# Fitting a helix against a GtrA-like protein

A largely greasy surface offers a binder plenty to bury but few polar groups to fix its position. That was the problem at this site on a GtrA-like protein domain-containing protein from Alphaproteobacteria, whose helices presented mostly aliphatic and aromatic side chains to a 64-residue minibinder. All structures and effects on binding described here were computed rather than measured.

Target sequence: MWIAIIAIFAAGIGNFAMHRAFMESDDPLIRQMVKPLADKVGPNVTYVFEFLLLVGAMAIATRNWFTGLLLYGLYTIFNAMAFSWVMNRPK

Starting binder: SPPDEESEEERRARLTFKLYIALLIVTTAITLVILALEAGPGSEEFIRRTIRGATELVELVLDD

In silico complex, binder last:
Amino acid sequence: MWIAIIAIFAAGIGNFAMHRAFMESDDPLIRQMVKPLADKVGPNVTYVFEFLLLVGAMAIATRNWFTGLLLYGLYTIFNAMAFSWVMNRPK
Amino acid sequence: SPPDEESEEERRARLTFKLYIALLIVTTAITLVILALEAGPGSEEFIRRTIRGATELVELVLDD
């Protein structure tokens, strides 16, 4: 149990850092994508979703460590891949 | 020459960003549904609202 919760929390710190990097990026293309999204749903909604996901995954892990870890682990992997593809794209 | 003014890399970046936001919304919804199912049978309305809300947000993100 504790190992899974700690792993999820650690991954959550990384996921928040990547989320912030997207939302506060100086890249003109990313700014062009972020601003319409923030105008439509509000500037903090995606952060709320990230927080709910982290807390929810940790809560799931208290009851079934494998389910929580698998769910959040897969999310983390896809998030990191998306971040890498966008931030390291050829210019 | 490209078909429009946007490069292939810019198009891929837009799509990837949209998919990332959709992934966040969908994964959050799945998490909330799992927790609601564990809370018992009184959470059917919450589950329906969560799925509907997630669907609407994903459409908003992807369709524009």
């Amino acid at each position: 149990m504790w190992i899974a919760i700690i792993a999820i929390f650690a991954a959550g710190i990384g996921n928040f850092a990547m989320h912030r990097a997207f939302m506060e990026s100086d890249d003109p293309l990313i700014r062009q994508m972020v601003k319409p999204l923030a105008d439509k749903v509000g500037p903090n909604v995606t952060y709320v979703f990230e927080f709910l996901l982290l807390v929810g995954a940790m809560a799931i892990a208290t009851r079934n460590w494998f389910t929580g870890l698998l769910l959040y682990g897969l999310y983390t992997i896809f998030n990191a891949m998306a971040f890498s593809w966008v931030m390291n794209r050829p210019k | 020459s490209p078909p429009d003014e946007e490069s292939e890399e810019e198009r891929r970046a837009r799509l990837t960003f949209k998919l990332y936001i959709a992934l966040l919304i969908v994964t959050t919804a799945i998490t909330l549904v799992i927790l609601a199912l564990e809370a018992g049978p009184g959470s059917e309305e919450f589950i329906r609202r969560t799925i509907r809300g997630a669907t609407e947000l994903v459409e908003l993100v992807l369709d524009d």

The binder's first helix made most of the contacts, running from E9, beside target P90, to E38, which formed a salt bridge with target R63. Each trial mutated the baseline, meaning the best design up to that point.

## The middle of the first helix

With F17H and Y20P introduced, predicted affinity fell steeply. Binder F17 had rested against target F22, M23, M33, V34 and L37, while Y20 had hydrogen-bonded to target H19. The variant could not be placed reliably. Histidine is more polar than phenylalanine and proline disrupts helices, so either could have been responsible.

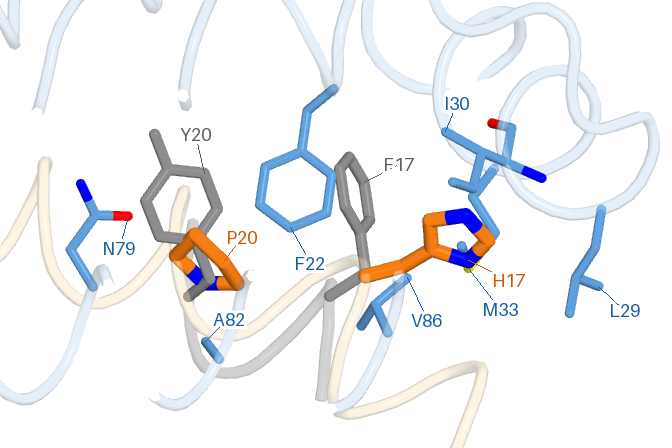
F17H and Y20P are overlaid on the earlier pose, with old side chains gray, new ones orange and target residues, including F22, M33 and N79, blue. In every panel, a dashed line is a polar contact in that particular model; the text follows the consensus of the predictions, so the two can differ.

I21F seemed to enhance modelled affinity and entered the baseline. Isoleucine had reached only target L37, whereas the ring also met H19, F22, M23 and T46, probably filling spare room in a mostly nonpolar pocket. Next door, binder Y20 now hydrogen-bonded to target N79 and the backbone of H19.

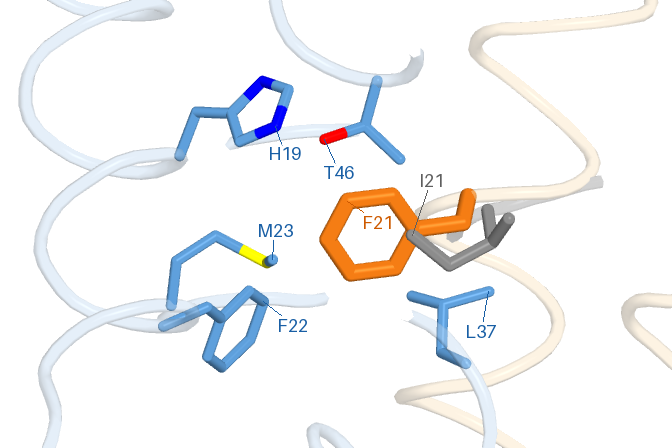
I21F is shown among target H19, F22, M23, L37 and T46.

The binder bearing L23Y and L24F was predicted to fall far short of the baseline. Y23 kept leucine's partners, target Y75 and F78, and F24 added target H19, T46 and L53. However, binder Y20 and T28 lost their hydrogen bonds to the target backbone, suggesting that the combined bulk unseated the helix.

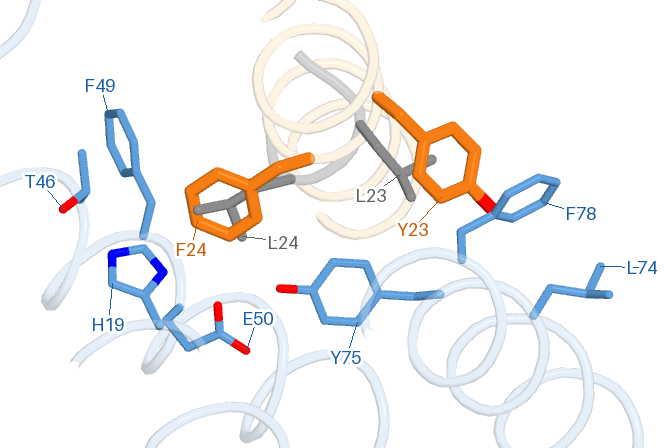
L23Y and L24F appear with target H19, F49, E50, Y75 and F78.

## The amino-terminal end

For predicted binding, R14F was very harmful. Arginine had lain against target L29 and M33 and hydrogen-bonded to Q32. Phenylalanine touched Q32 and M33 but gave up L29 and the hydrogen bond, and binder Y20 lost its bond to the target H19 backbone. A rigid ring apparently suited this edge poorly.

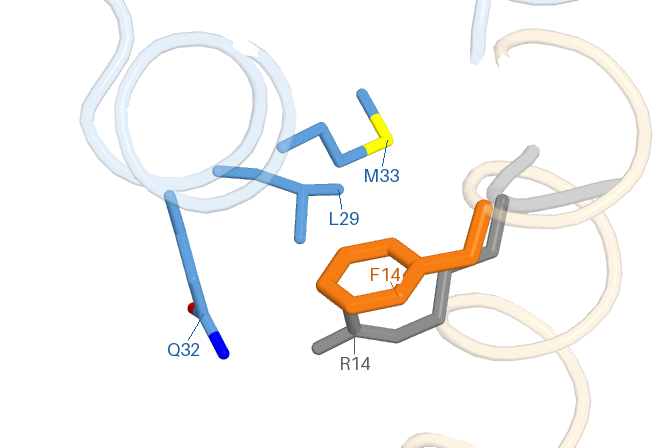
R14F is shown beside target L29, Q32 and M33.

With R14K introduced, computed affinity held steady, and the baseline kept arginine. Lysine preserved the contacts with target L29 and M33 without bonding to Q32, which suggested that a long, flexible, positively charged side chain mattered more than that hydrogen bond.

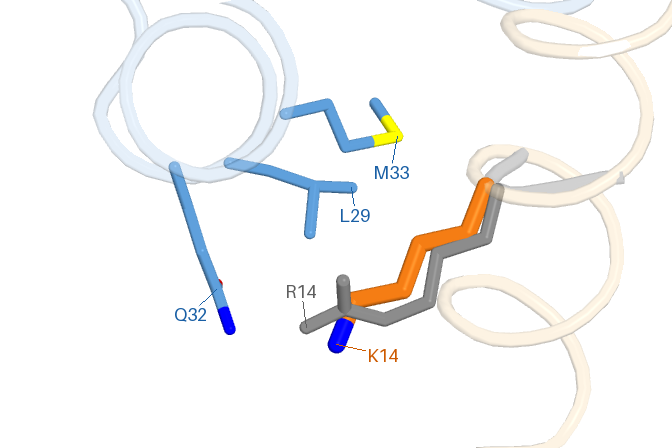
R14K is shown beside target L29, Q32 and M33.

E9Y appeared to diminish predicted affinity sharply. Glutamate had leaned on target P90, but tyrosine instead met target L29 and hydrogen-bonded to D27. Binder F17 and F21 both lost touch with target F22, so the new peripheral contacts may have come at the expense of central ones.

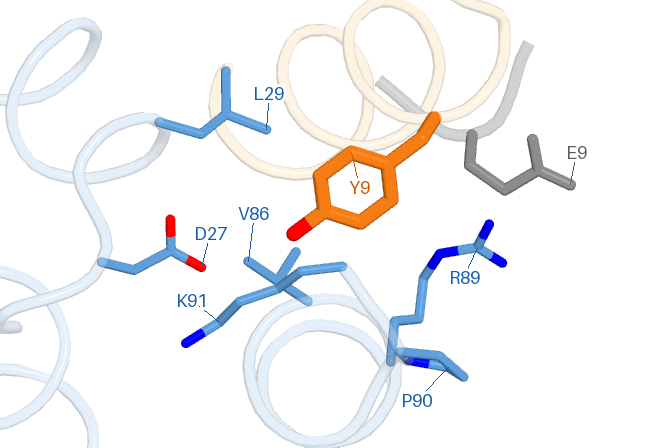
E9Y appears with target D27, L29 and P90.

## Along the binding face

The binder bearing T16F and T31W greatly underperformed the baseline in the calculation, and its position on the target was uncertain. T16 had nestled against target A82, W85 and V86, and T31 against target G56 and I60. Alanine and glycine let helices approach closely, plausibly leaving too little room for one or both rings.

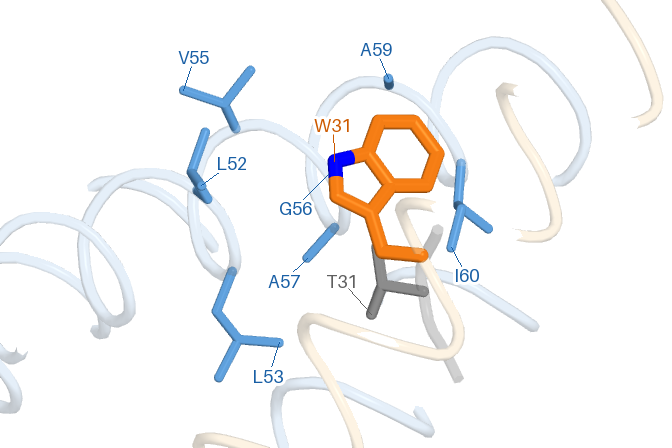
T31W is shown near target L53, G56 and I60.

For modelled binding, Y20W was severely detrimental. Tryptophan retained a hydrogen bond to target N79 but not the one to the H19 backbone, and binder F21 lost target H19, F22 and M23. The larger indole seemed to crowd its neighbour out of the pocket.

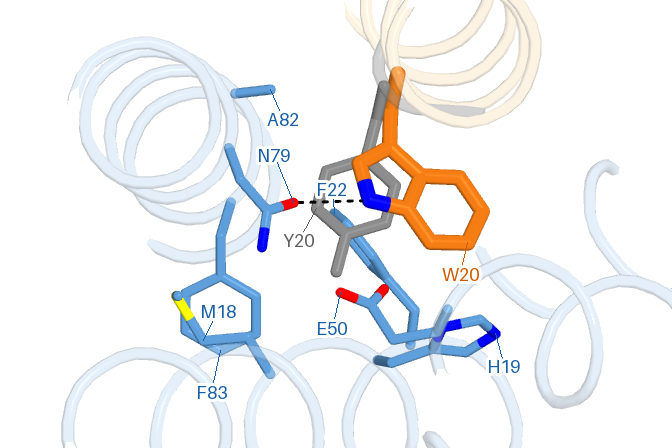
Y20W appears among target H19, F22, N79 and A82.

With R14N and F17Q introduced, expected affinity dropped a long way, and no dependable bound arrangement emerged. The original side chains had together covered target F22, L29, M33, V34 and L37. Polar amides would probably cover that oily patch poorly, though the two effects could not be separated.

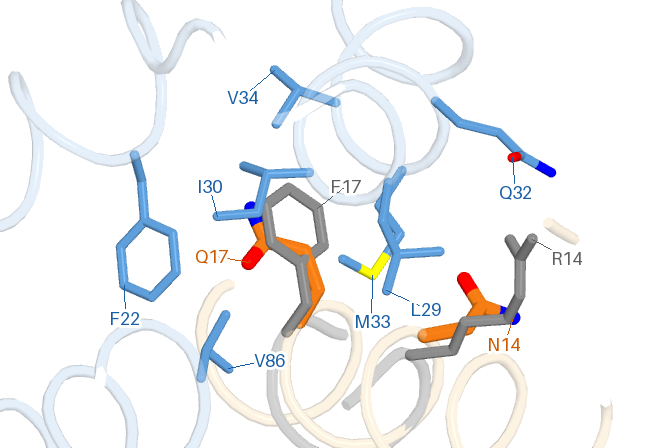
R14N and F17Q are shown with target F22, L29, Q32, M33 and V34.

F17M with L35M seemed to weaken predicted binding. M17 kept target M33 but traded F22, V34 and L37 for I30 and V86, while M35 kept target G56 and I60 but lost A59. Binder Y20 also lost its hydrogen bonds to the target. Greasiness alone apparently could not replace shape at one or both positions.

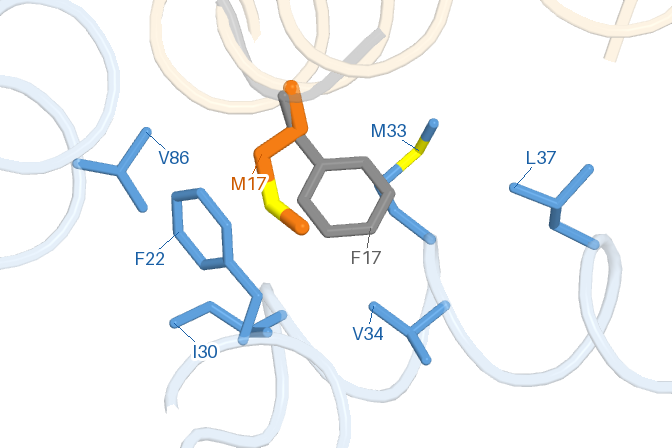
F17M appears among target F22, I30, M33, V34, L37 and V86.

The binder bearing T28I was computed to bind much more weakly than the baseline. Threonine had hydrogen-bonded to the backbone of target F49. Isoleucine touched target F49 and L53 but had no hydroxyl to offer, and binder F21 lost target F22 and M23. The small polar residue probably helped hold the helix in register.

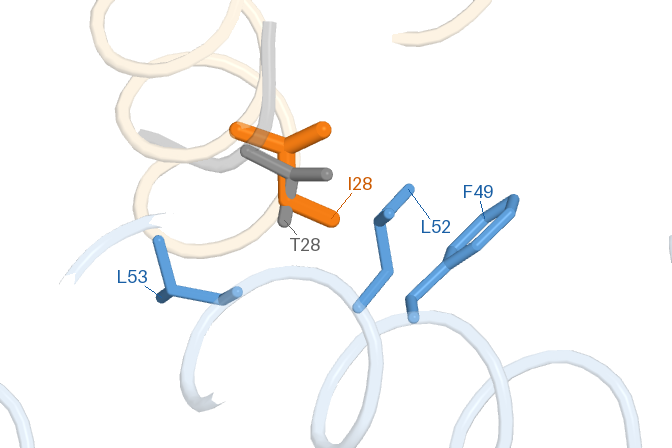
T28I is shown against target F49, L52 and L53.

## The flanks and centre of the helix

For predicted binding, E6L with L23N was beneficial, and both mutations were carried forward. Position 6 had no persistent target contact before or after. Asparagine at 23 kept target F78 but let go of Y75, and binder Y20 lost its hydrogen bond to target N79. These contacts did not explain the gain, and neither mutation could claim it alone.

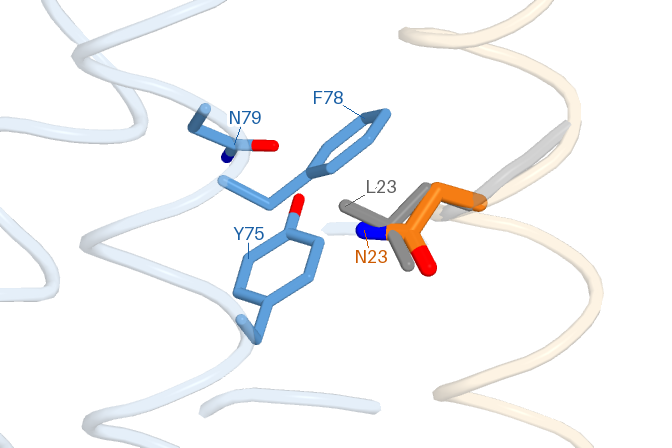
L23N appears beside target Y75, F78 and N79.

With N23V introduced, modelled affinity fell. Valine kept target F78 and restored the contact with Y75, so lost packing was not the evident cause. The result supported asparagine at this position without revealing why.

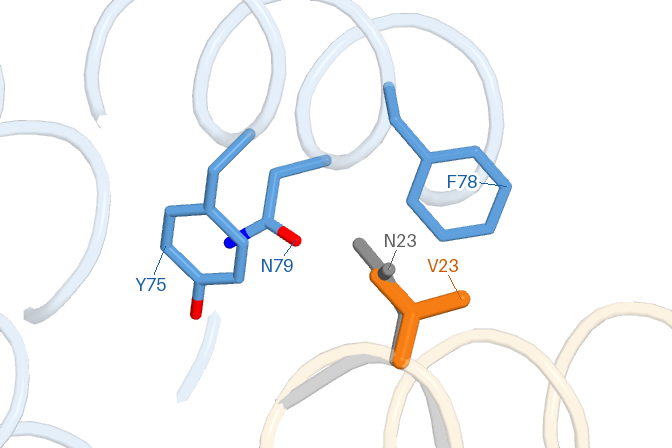
N23V appears beside target Y75, F78 and N79.

I25M seemed to reduce computed affinity greatly. Isoleucine had only grazed target F49, whereas methionine settled against it. Meanwhile, binder F21 lost target F22, and the backbone of binder D63 lost its hydrogen bond to target K40. The longer side chain may have shifted the binder as a whole.

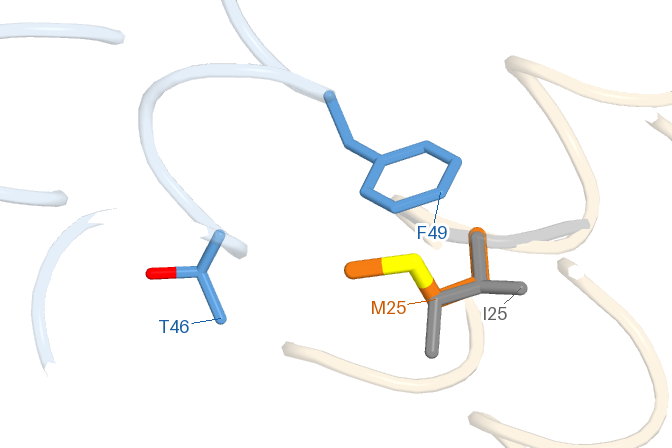
I25M is shown with target T46 and F49.

The binder bearing T16I and F21I was predicted to underperform the baseline. I16 met the same target residues as threonine, A82, W85 and V86, while I21 retained only target L37. The emptier pocket was the likelier cause, though this pair alone could not establish that.

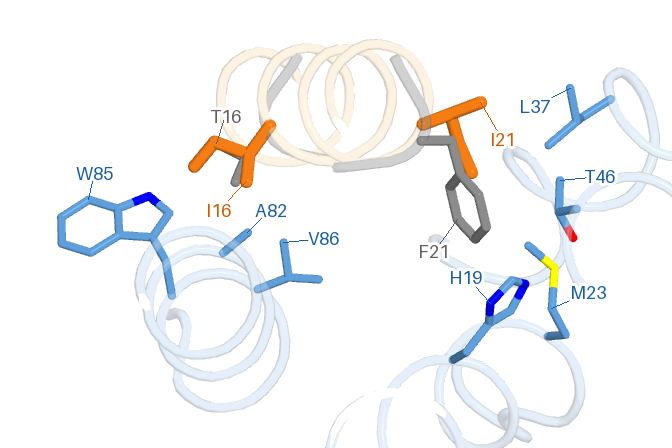
T16I and F21I appear with target H19, M23, L37, A82, W85 and V86.

For expected binding, N23P was highly damaging. Asparagine had rested on target F78, but the proline variant yielded no trustworthy complex. Proline lacks the backbone amide hydrogen that a helix relies on, and it probably distorted the middle of the binding face.

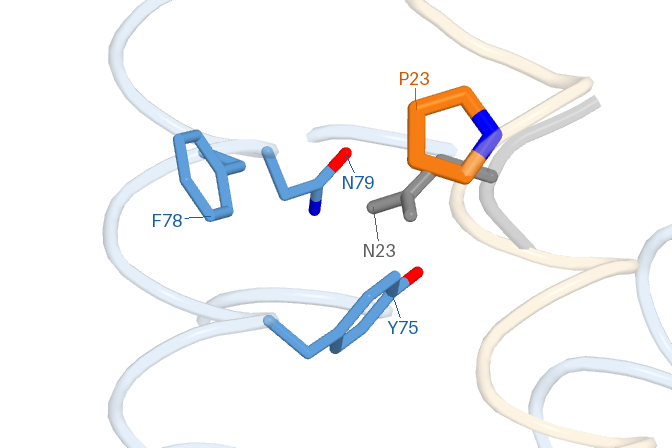
N23P is shown near target Y75, F78 and N79.

With T31V introduced, predicted affinity was essentially unchanged, and threonine stayed in the baseline. Valine kept target G56 and I60 and added L53 and L71, to no clear advantage. The two side chains are similar in shape, so compactness seemed to matter more here than the hydroxyl.

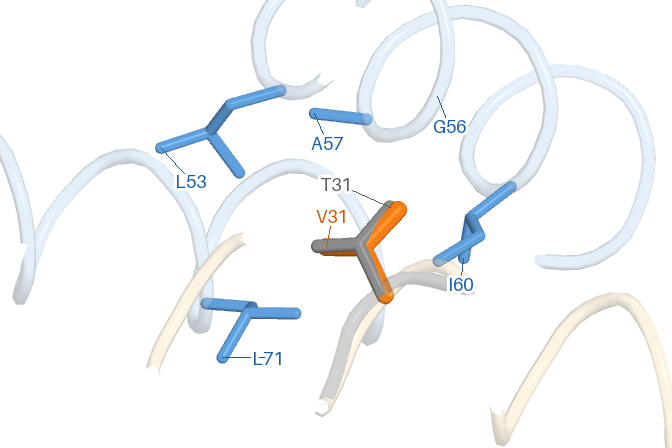
T31V appears among target L53, G56, I60 and L71.

F21I on its own appeared to diminish modelled affinity. Isoleucine again held target L37 but surrendered H19, F22, M23 and T46, and binder Y20 lost its bond to the target H19 backbone. This reversal supported the idea that the ring both filled the pocket and helped position its neighbour.

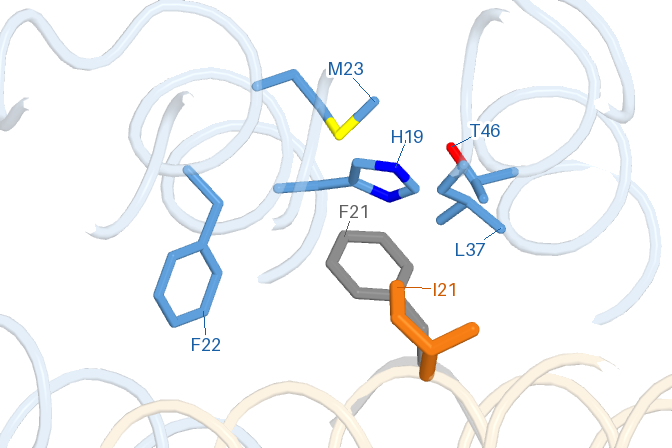
F21I is shown among target H19, F22, M23, L37 and T46.

## The whole interface

The best design carried E6L, I21F and L23N, and it was predicted to bind far better than the starting binder, with a confidently modelled interface.

Final binder: SPPDELSEEERRARLTFKLYFANLIVTTAITLVILALEAGPGSEEFIRRTIRGATELVELVLDD

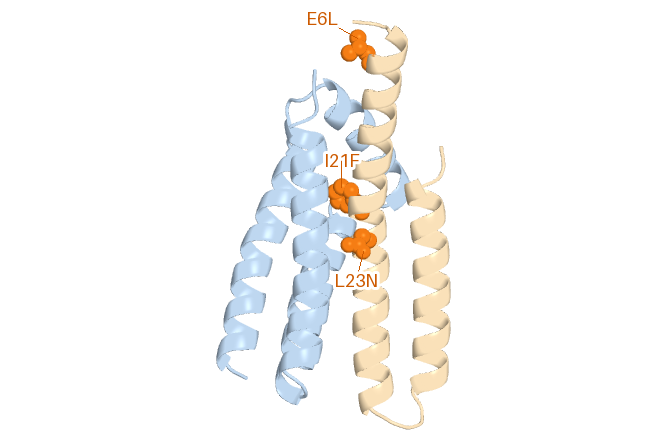
The final complex is shown with the target pale blue, the binder pale orange and the side chains from E6L, I21F and L23N as orange spheres.

The predictions favored an unbroken helix with an aromatic core: binder F17 on the patch around target M33, Y20 bonded to the target H19 backbone, and F21 between target F22, M23, L37 and T46. Around that core they favored threonine at binder position 28 for its bond to the target backbone, a compact threonine or valine at 31, arginine or lysine at 14, and asparagine over valine at 23. Binder T16, L24 and L35 supplied further packing, although their replacements were tested only alongside other mutations.

The predictions argued against proline within the helix, rings at binder positions 9 and 14, and larger side chains at 20, 25 and 28. Every variant that replaced binder F17 also fared worse, though each carried a second mutation. Above all, extra local contact tended to lower predicted affinity when it came with a loosening of binder Y20 and F21 against the target.